# Mutating a minibinder against pyrroline-5-carboxylate reductase

The target was pyrroline-5-carboxylate reductase from sordariomyceta.

Target sequence: MVKDILNEPGMAAALTGKLLISICAGVTVDQIQGYLNDEVQQCTIVRAMPNTASLIRESMTVIATSEPPLPPQQASLVTWIFKRIGEVVYLPPTAMDASTALCGSGPAFFALMLEAAIDGAVAMGLPRAEAQRMAAQTMRGASGLVLNGDHPALLRDKVSTPGGCTIGGLLVLEEGRVRGTVARALQ

Starting binder: SDDPIPILVFDVPEDFDPDDSDYESRVFAFDKNGRYTEYYVSVNSDDDFLDFEDGVFRARRRR

Co-folded model of the target and the binder:
């Protein structure tokens, strides 16, 4: 239990003057602050939620904003730490549960979609190993365009040439209610 | 089990600068018994960096 550990003998001295970063699921900064022994002095507490893509340094890490704001040196250190494993975004503590759902569960949802696309490509005659590489790179590229400034709706429209197969495929996805299904899966 | 708790404790330098090659920070990952593993991180060092795996930061030397 986090509370018991933070109150072990000697821990108050060890925590004094330190930066404590918690990646505990479901535990807020206020809860950790309340766990600390009153003898702990000047312990700064930050909550961060990296995701499993950190293994390849592609994490989307959400860091809960502090009130009052962190001193600039500490904020720089926290950002620097998580930039080692990917990208960083700061959001209010009230957004942490939604962020965890998006960034924590998202990889599984996208992996499911990748597998479906690979199966479709194999059905069209591509060898599976190549289809897997091609689908994964295409998904990475699409997400990269959005990160580079493209709005997803405009990106979709730009590649939907009149009478082309892209708009035809998108209409199949709309008939399958993909937008509603994905949106609700995150809820 | 020696699985670390997802809580990390860092020394806080008074004047941290991410572009400063002299900065080092110790990272302490605590287990459920209050024991800890100490890691070292050097800013701008190609030799060491942190990885994140299964909810735990781990120090790993960069090639």

All structures and changes in binding described here were computed, not measured.

## Design 1

The binder mutations I5→M, L8→M, F10→M and F49→N left predicted affinity about level. Strand positions 8 and 10 kept their backbone hydrogen bonds to target I21 and L19, and M10 exchanged packing against I21 for L77. M5 added target V2, while N49 lost R57. The starting binder remained the baseline.

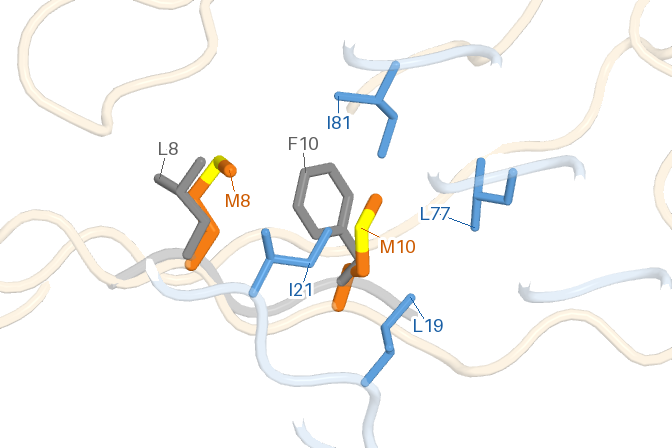
F10→M and L8→M beside target L19, I21, L77 and I81, with old side chains gray, new ones orange and target residues blue. These views use one predicted model apiece and draw its polar contacts as dashes; the text follows the consensus of the predictions, so the two can differ.

## Design 2

With P13→I, D51→E and E53→D, the design came out behind in the prediction. The original residues had contacted target L77, R57 and L55, respectively. Both acidic swaps preserved charge but altered reach; without a reliable pose, the cause stayed unresolved.

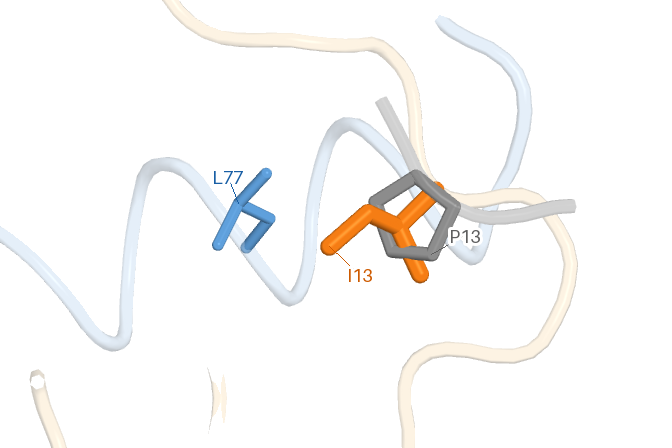
P13→I near target L77.

## Design 3

L8→I alone lowered predicted affinity, and the binder could not be placed with confidence. L8 had hydrogen-bonded to target I21 through its backbone. Isoleucine usually suits strands, so that contact did not explain the loss; side-chain shape may have mattered.

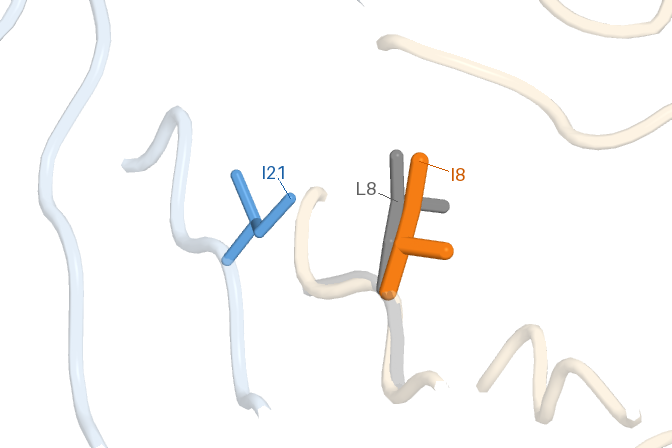
L8→I beside target I21.

## Design 4

P6→L made little difference to predicted affinity and was not kept. Binder L6 retained the backbone hydrogen bond to target I23 and packing against C24, but stopped packing against I23. Gains and losses elsewhere may have cancelled out.

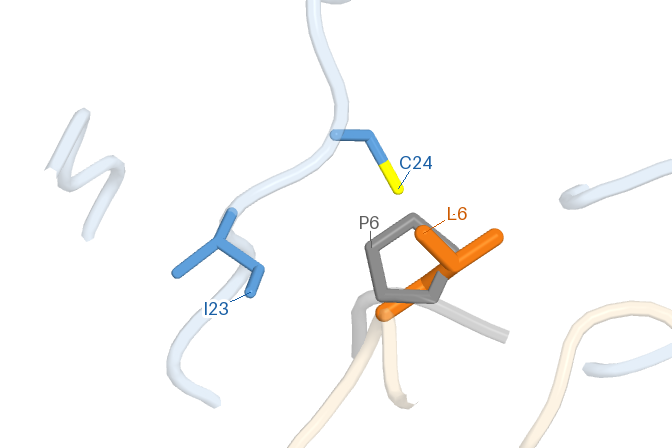
P6→L beside target I23 and C24.

## Design 5

The modelled interface deteriorated with L8→I, E14→Q, D15→N and L50→D, leaving no dependable pose. The last three loop positions had only grazed the target. L8→I had already fallen behind alone and could have accounted for the result.

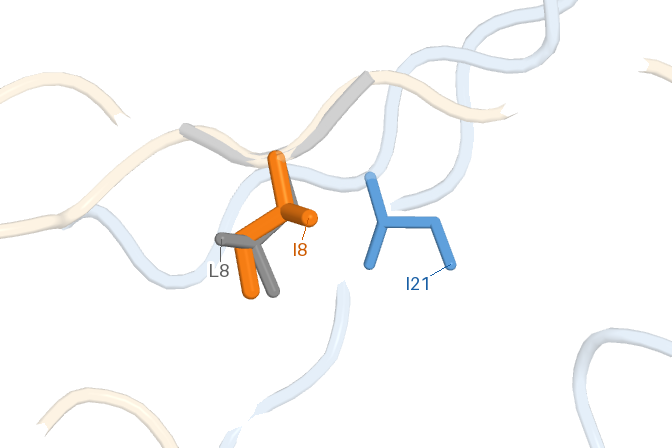
L8→I next to target I21.

## Design 6

Predicted affinity was lower for F10→E, V12→P, D51→N and E53→K, and the pose was uncertain. F10 had lain against target L19, I21 and I81, a hydrophobic patch ill suited to a carboxylate. N51 also removed the charge that had paired with target R57. Either could have contributed.

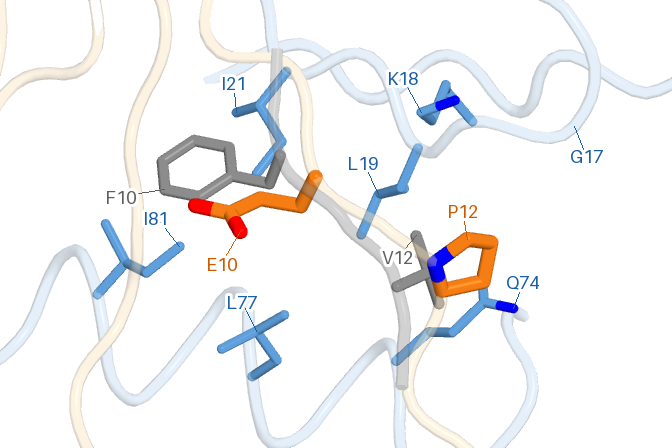
F10→E and V12→P near target K18, L19, I21, Q74, L77 and I81.

## Design 7

Together, P6→I, D11→E, D51→V and F52→V came out ahead in the prediction and became the baseline. I6 kept its backbone bond and packing with target I23, and the longer E11 packed against target K18. V51 lost the R57 salt bridge, and V52 lost its steady contacts. Valine and isoleucine favor strands, which may have offset those losses, but no mutation was isolated.

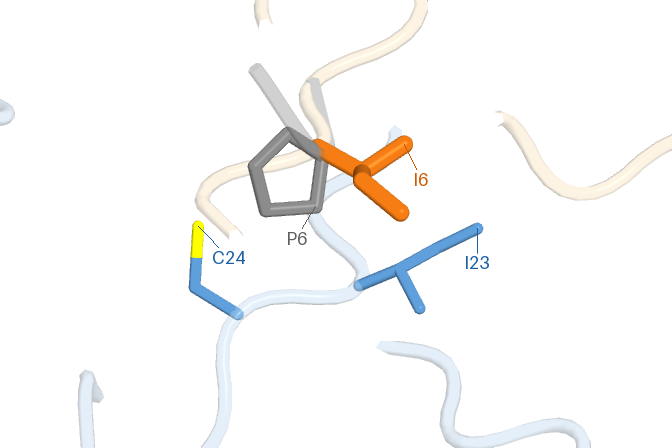
P6→I beside target I23 and C24.

## Design 8

I7→G, L8→E, F10→L and E14→Q sharply lowered predicted affinity, with no trustworthy pose. Binder positions 7, 8 and 10 had packed along target L19, L20, I21 and I23. A flexible glycine and a charge within that hydrophobic stretch plausibly disrupted the strand pairing.

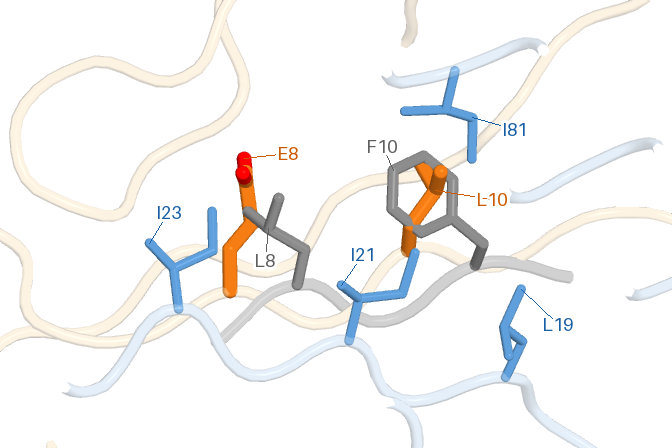
F10→L and L8→E, overlaid on the earlier pose, with target L19, I21, I23 and I81.

## Design 9

The modelled interface improved with L50→P alone, giving a new baseline. The proline only brushed target I85, but binder V41 gained packing against target R84, F49 against I81, and D46 formed a salt bridge with R57. Proline restricts the backbone and may have held the loop in a more useful shape.

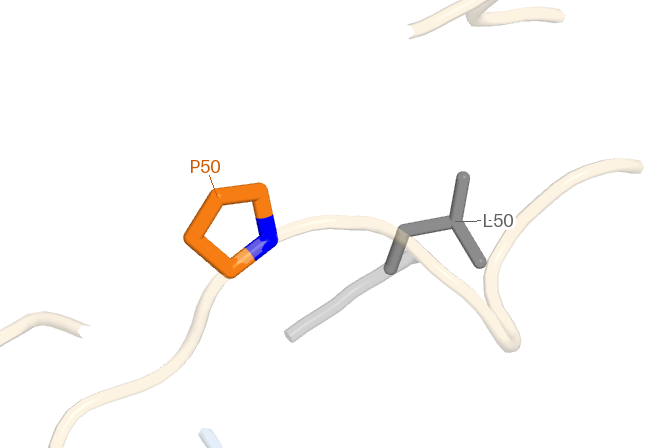
L50→P, with the old binder overlaid on the new pose and no target residue close enough to draw.

## Design 10

Combining I7→F, Y23→Q, K32→P and V52→Q put the design behind in the prediction. F7 extended its contacts from target L6 and L20 to V2, S22 and C24. However, Q23 lost the tyrosine's packing against target W80, Q52 lost target P50, and the salt bridge from binder D46 disappeared. Those losses may have outweighed the gain.

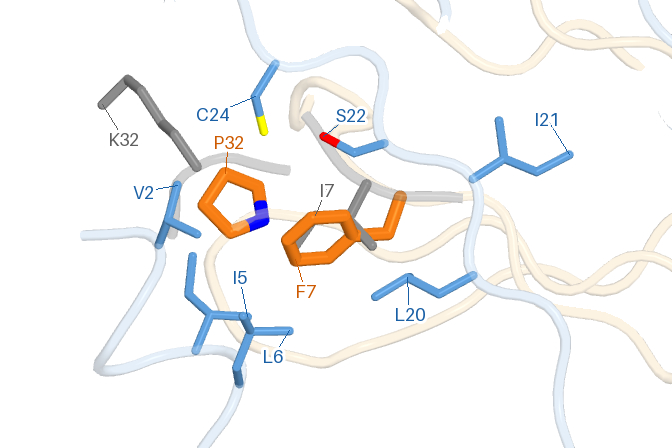
I7→F and K32→P near target V2, I5, L6, L20, S22 and C24.

## Design 11

After F16→L, D47→E, V51→W and F57→V, the modelled interface deteriorated badly and the binder's placement became uncertain. F16 had covered target Q73, S76, L77 and W80, and F57 had rested on I23 and P50. Shrinking both rings, or crowding target S54 and L55 with tryptophan, could have been responsible.

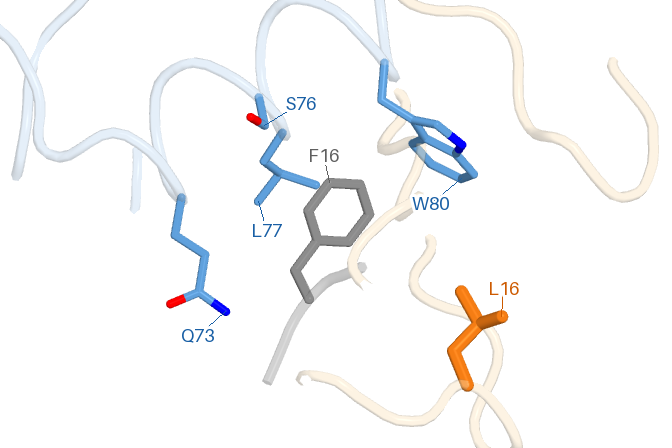
F16→L, overlaid on the earlier pose, with target Q73, S76, L77 and W80.

## Design 12

E11→Y, V12→S, F16→Y and V41→E finished far behind in the prediction, without a reliable pose. V12 had packed against target K18, L19 and Q74, and V41 against W80, I81 and R84. Making these nonpolar contacts polar was probably costly, though the four effects could not be separated.

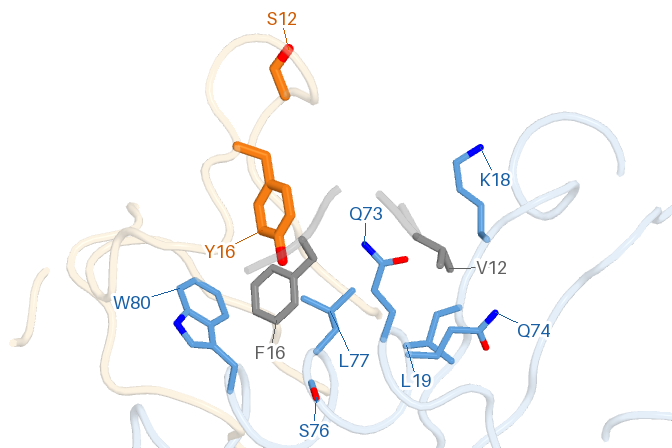
F16→Y and V12→S, overlaid on the earlier pose, with target K18, L19, Q74, L77 and W80.

## Design 13

Predicted affinity was much lower with I6→F, I7→L, F16→Y and F57→K, and no convincing pose emerged. Two strand-favoring isoleucines were replaced, and K57 introduced a charge where the ring had met target I23 and P50. F16→Y recurred from design 12 but was never tested alone.

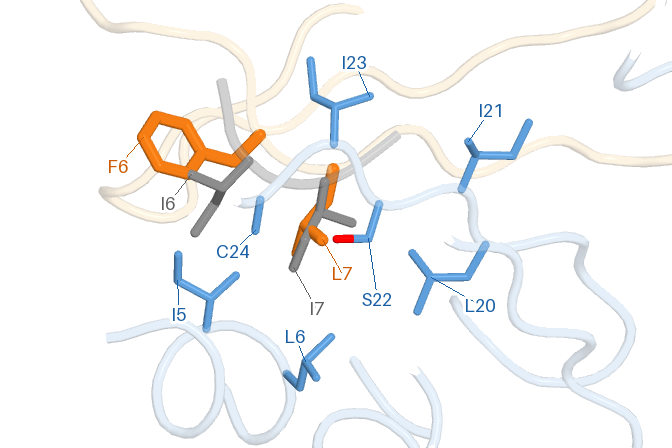
I6→F and I7→L near target I5, L6, L20, I23 and C24.

## Design 14

D15→T, F30→H, V43→L and E53→D caused a large deterioration in the modelled interface. H30 moved from target M11 to I5, while D53 still met L55. L43 added target I81, but binder V41 lost W80 and R84, and D47 lost its R57 salt bridge. The larger leucine may have displaced its neighbors.

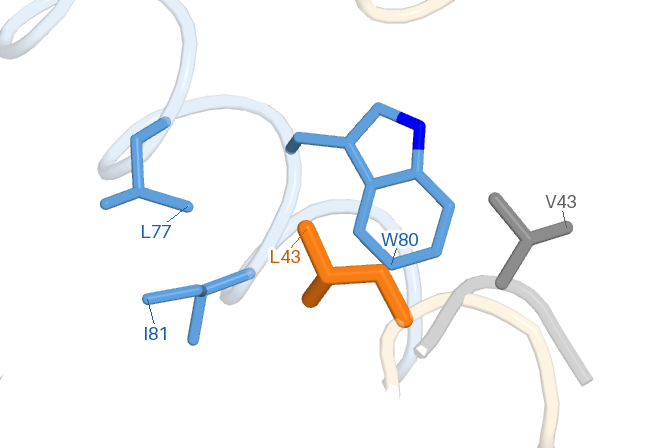
V43→L near target L77, W80 and I81, with the old binder overlaid on the new pose.

## Design 15

I7→F, D46→E and R62→D gave higher predicted affinity and were carried into the baseline. F7 again spread across target V2, L6, L20, S22 and C24, this time without the other mutations of design 10. The longer E46 kept the salt bridge to target R57 and also packed against it. Position 62 had no steady contact before or after. Broader packing was a plausible explanation, though credit could not be divided.

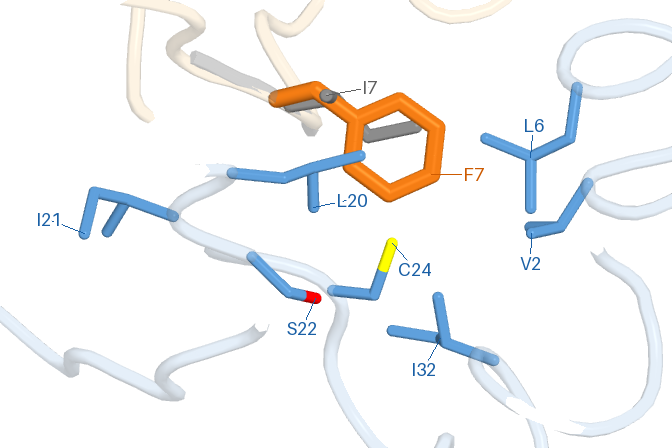
I7→F among target V2, L6, L20, S22 and C24.

## Design 16

D48→F by itself came out far behind in the prediction. Unlike the aspartate, F48 engaged the target, packing against I81 and forming a backbone hydrogen bond to R84. Yet binder V41 lost both of those residues, and E46 stopped packing against R57. The ring apparently competed for surface that was already well used.

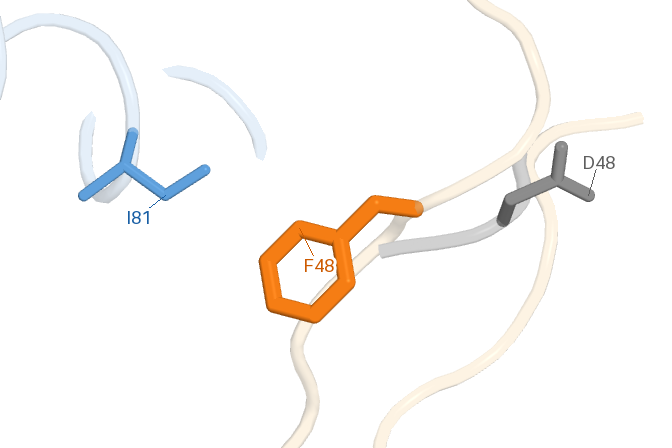
D48→F near target I81, with the old binder overlaid on the new pose.

## Design 17

With E53→I, predicted affinity was lower. Glutamate had packed against target L55, whereas isoleucine scarcely reached it. A like-charge approach between binder R60 and target R57 also vanished, without rescuing the design. Reach may have mattered more here than hydrophobicity.

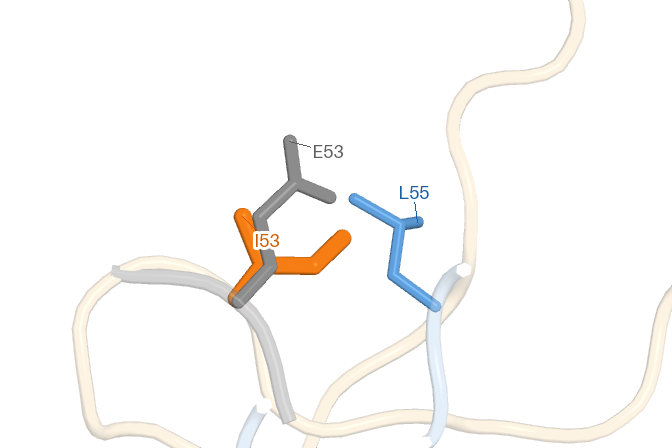
E53→I beside target L55.

## What the predictions favor

Design 15 was the best overall, with a confident modelled interface and much higher predicted affinity than the starting binder. It carried P6→I, I7→F, D11→E, D46→E, L50→P, D51→V, F52→V and R62→D.

Final binder: SDDPIIFLVFEVPEDFDPDDSDYESRVFAFDKNGRYTEYYVSVNSEDDFPVVEDGVFRARRDR

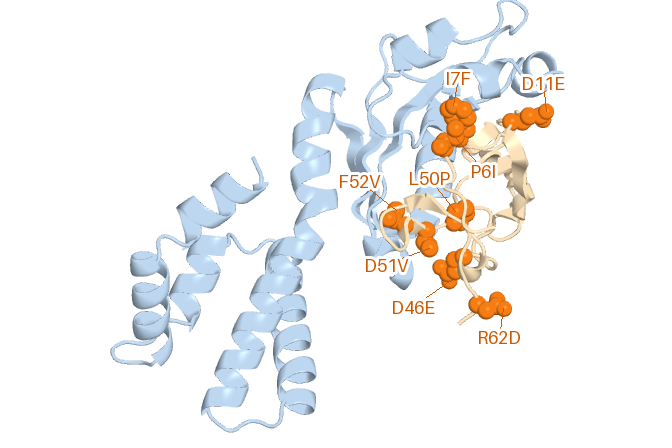
The final complex, with the target pale blue, the binder pale orange and side chains that differ from the start as orange spheres.

The predictions favored a hydrophobic binder strand whose backbone at I6, L8 and F10 paired with target I23, I21 and L19, with a broad ring at position 7. Binder F16, Y23, V41 and F49 supplied nonpolar cover for the target helix around L77, W80 and I81, while V52 and F57 rested against target P50. Acidic side chains suited the target's basic ones: binder E11 met K18, and E46 and D47 met R57. Proline was favored at binder position 50, probably for loop shape.

The clearest mutations to avoid, each tested alone, were L8→I, D48→F and E53→I. Combined mutations also argued, less directly, against placing charges on the hydrophobic patches or removing the aromatic contacts. Added hydrophobic bulk was no guarantee of higher predicted affinity, especially where it displaced existing contacts.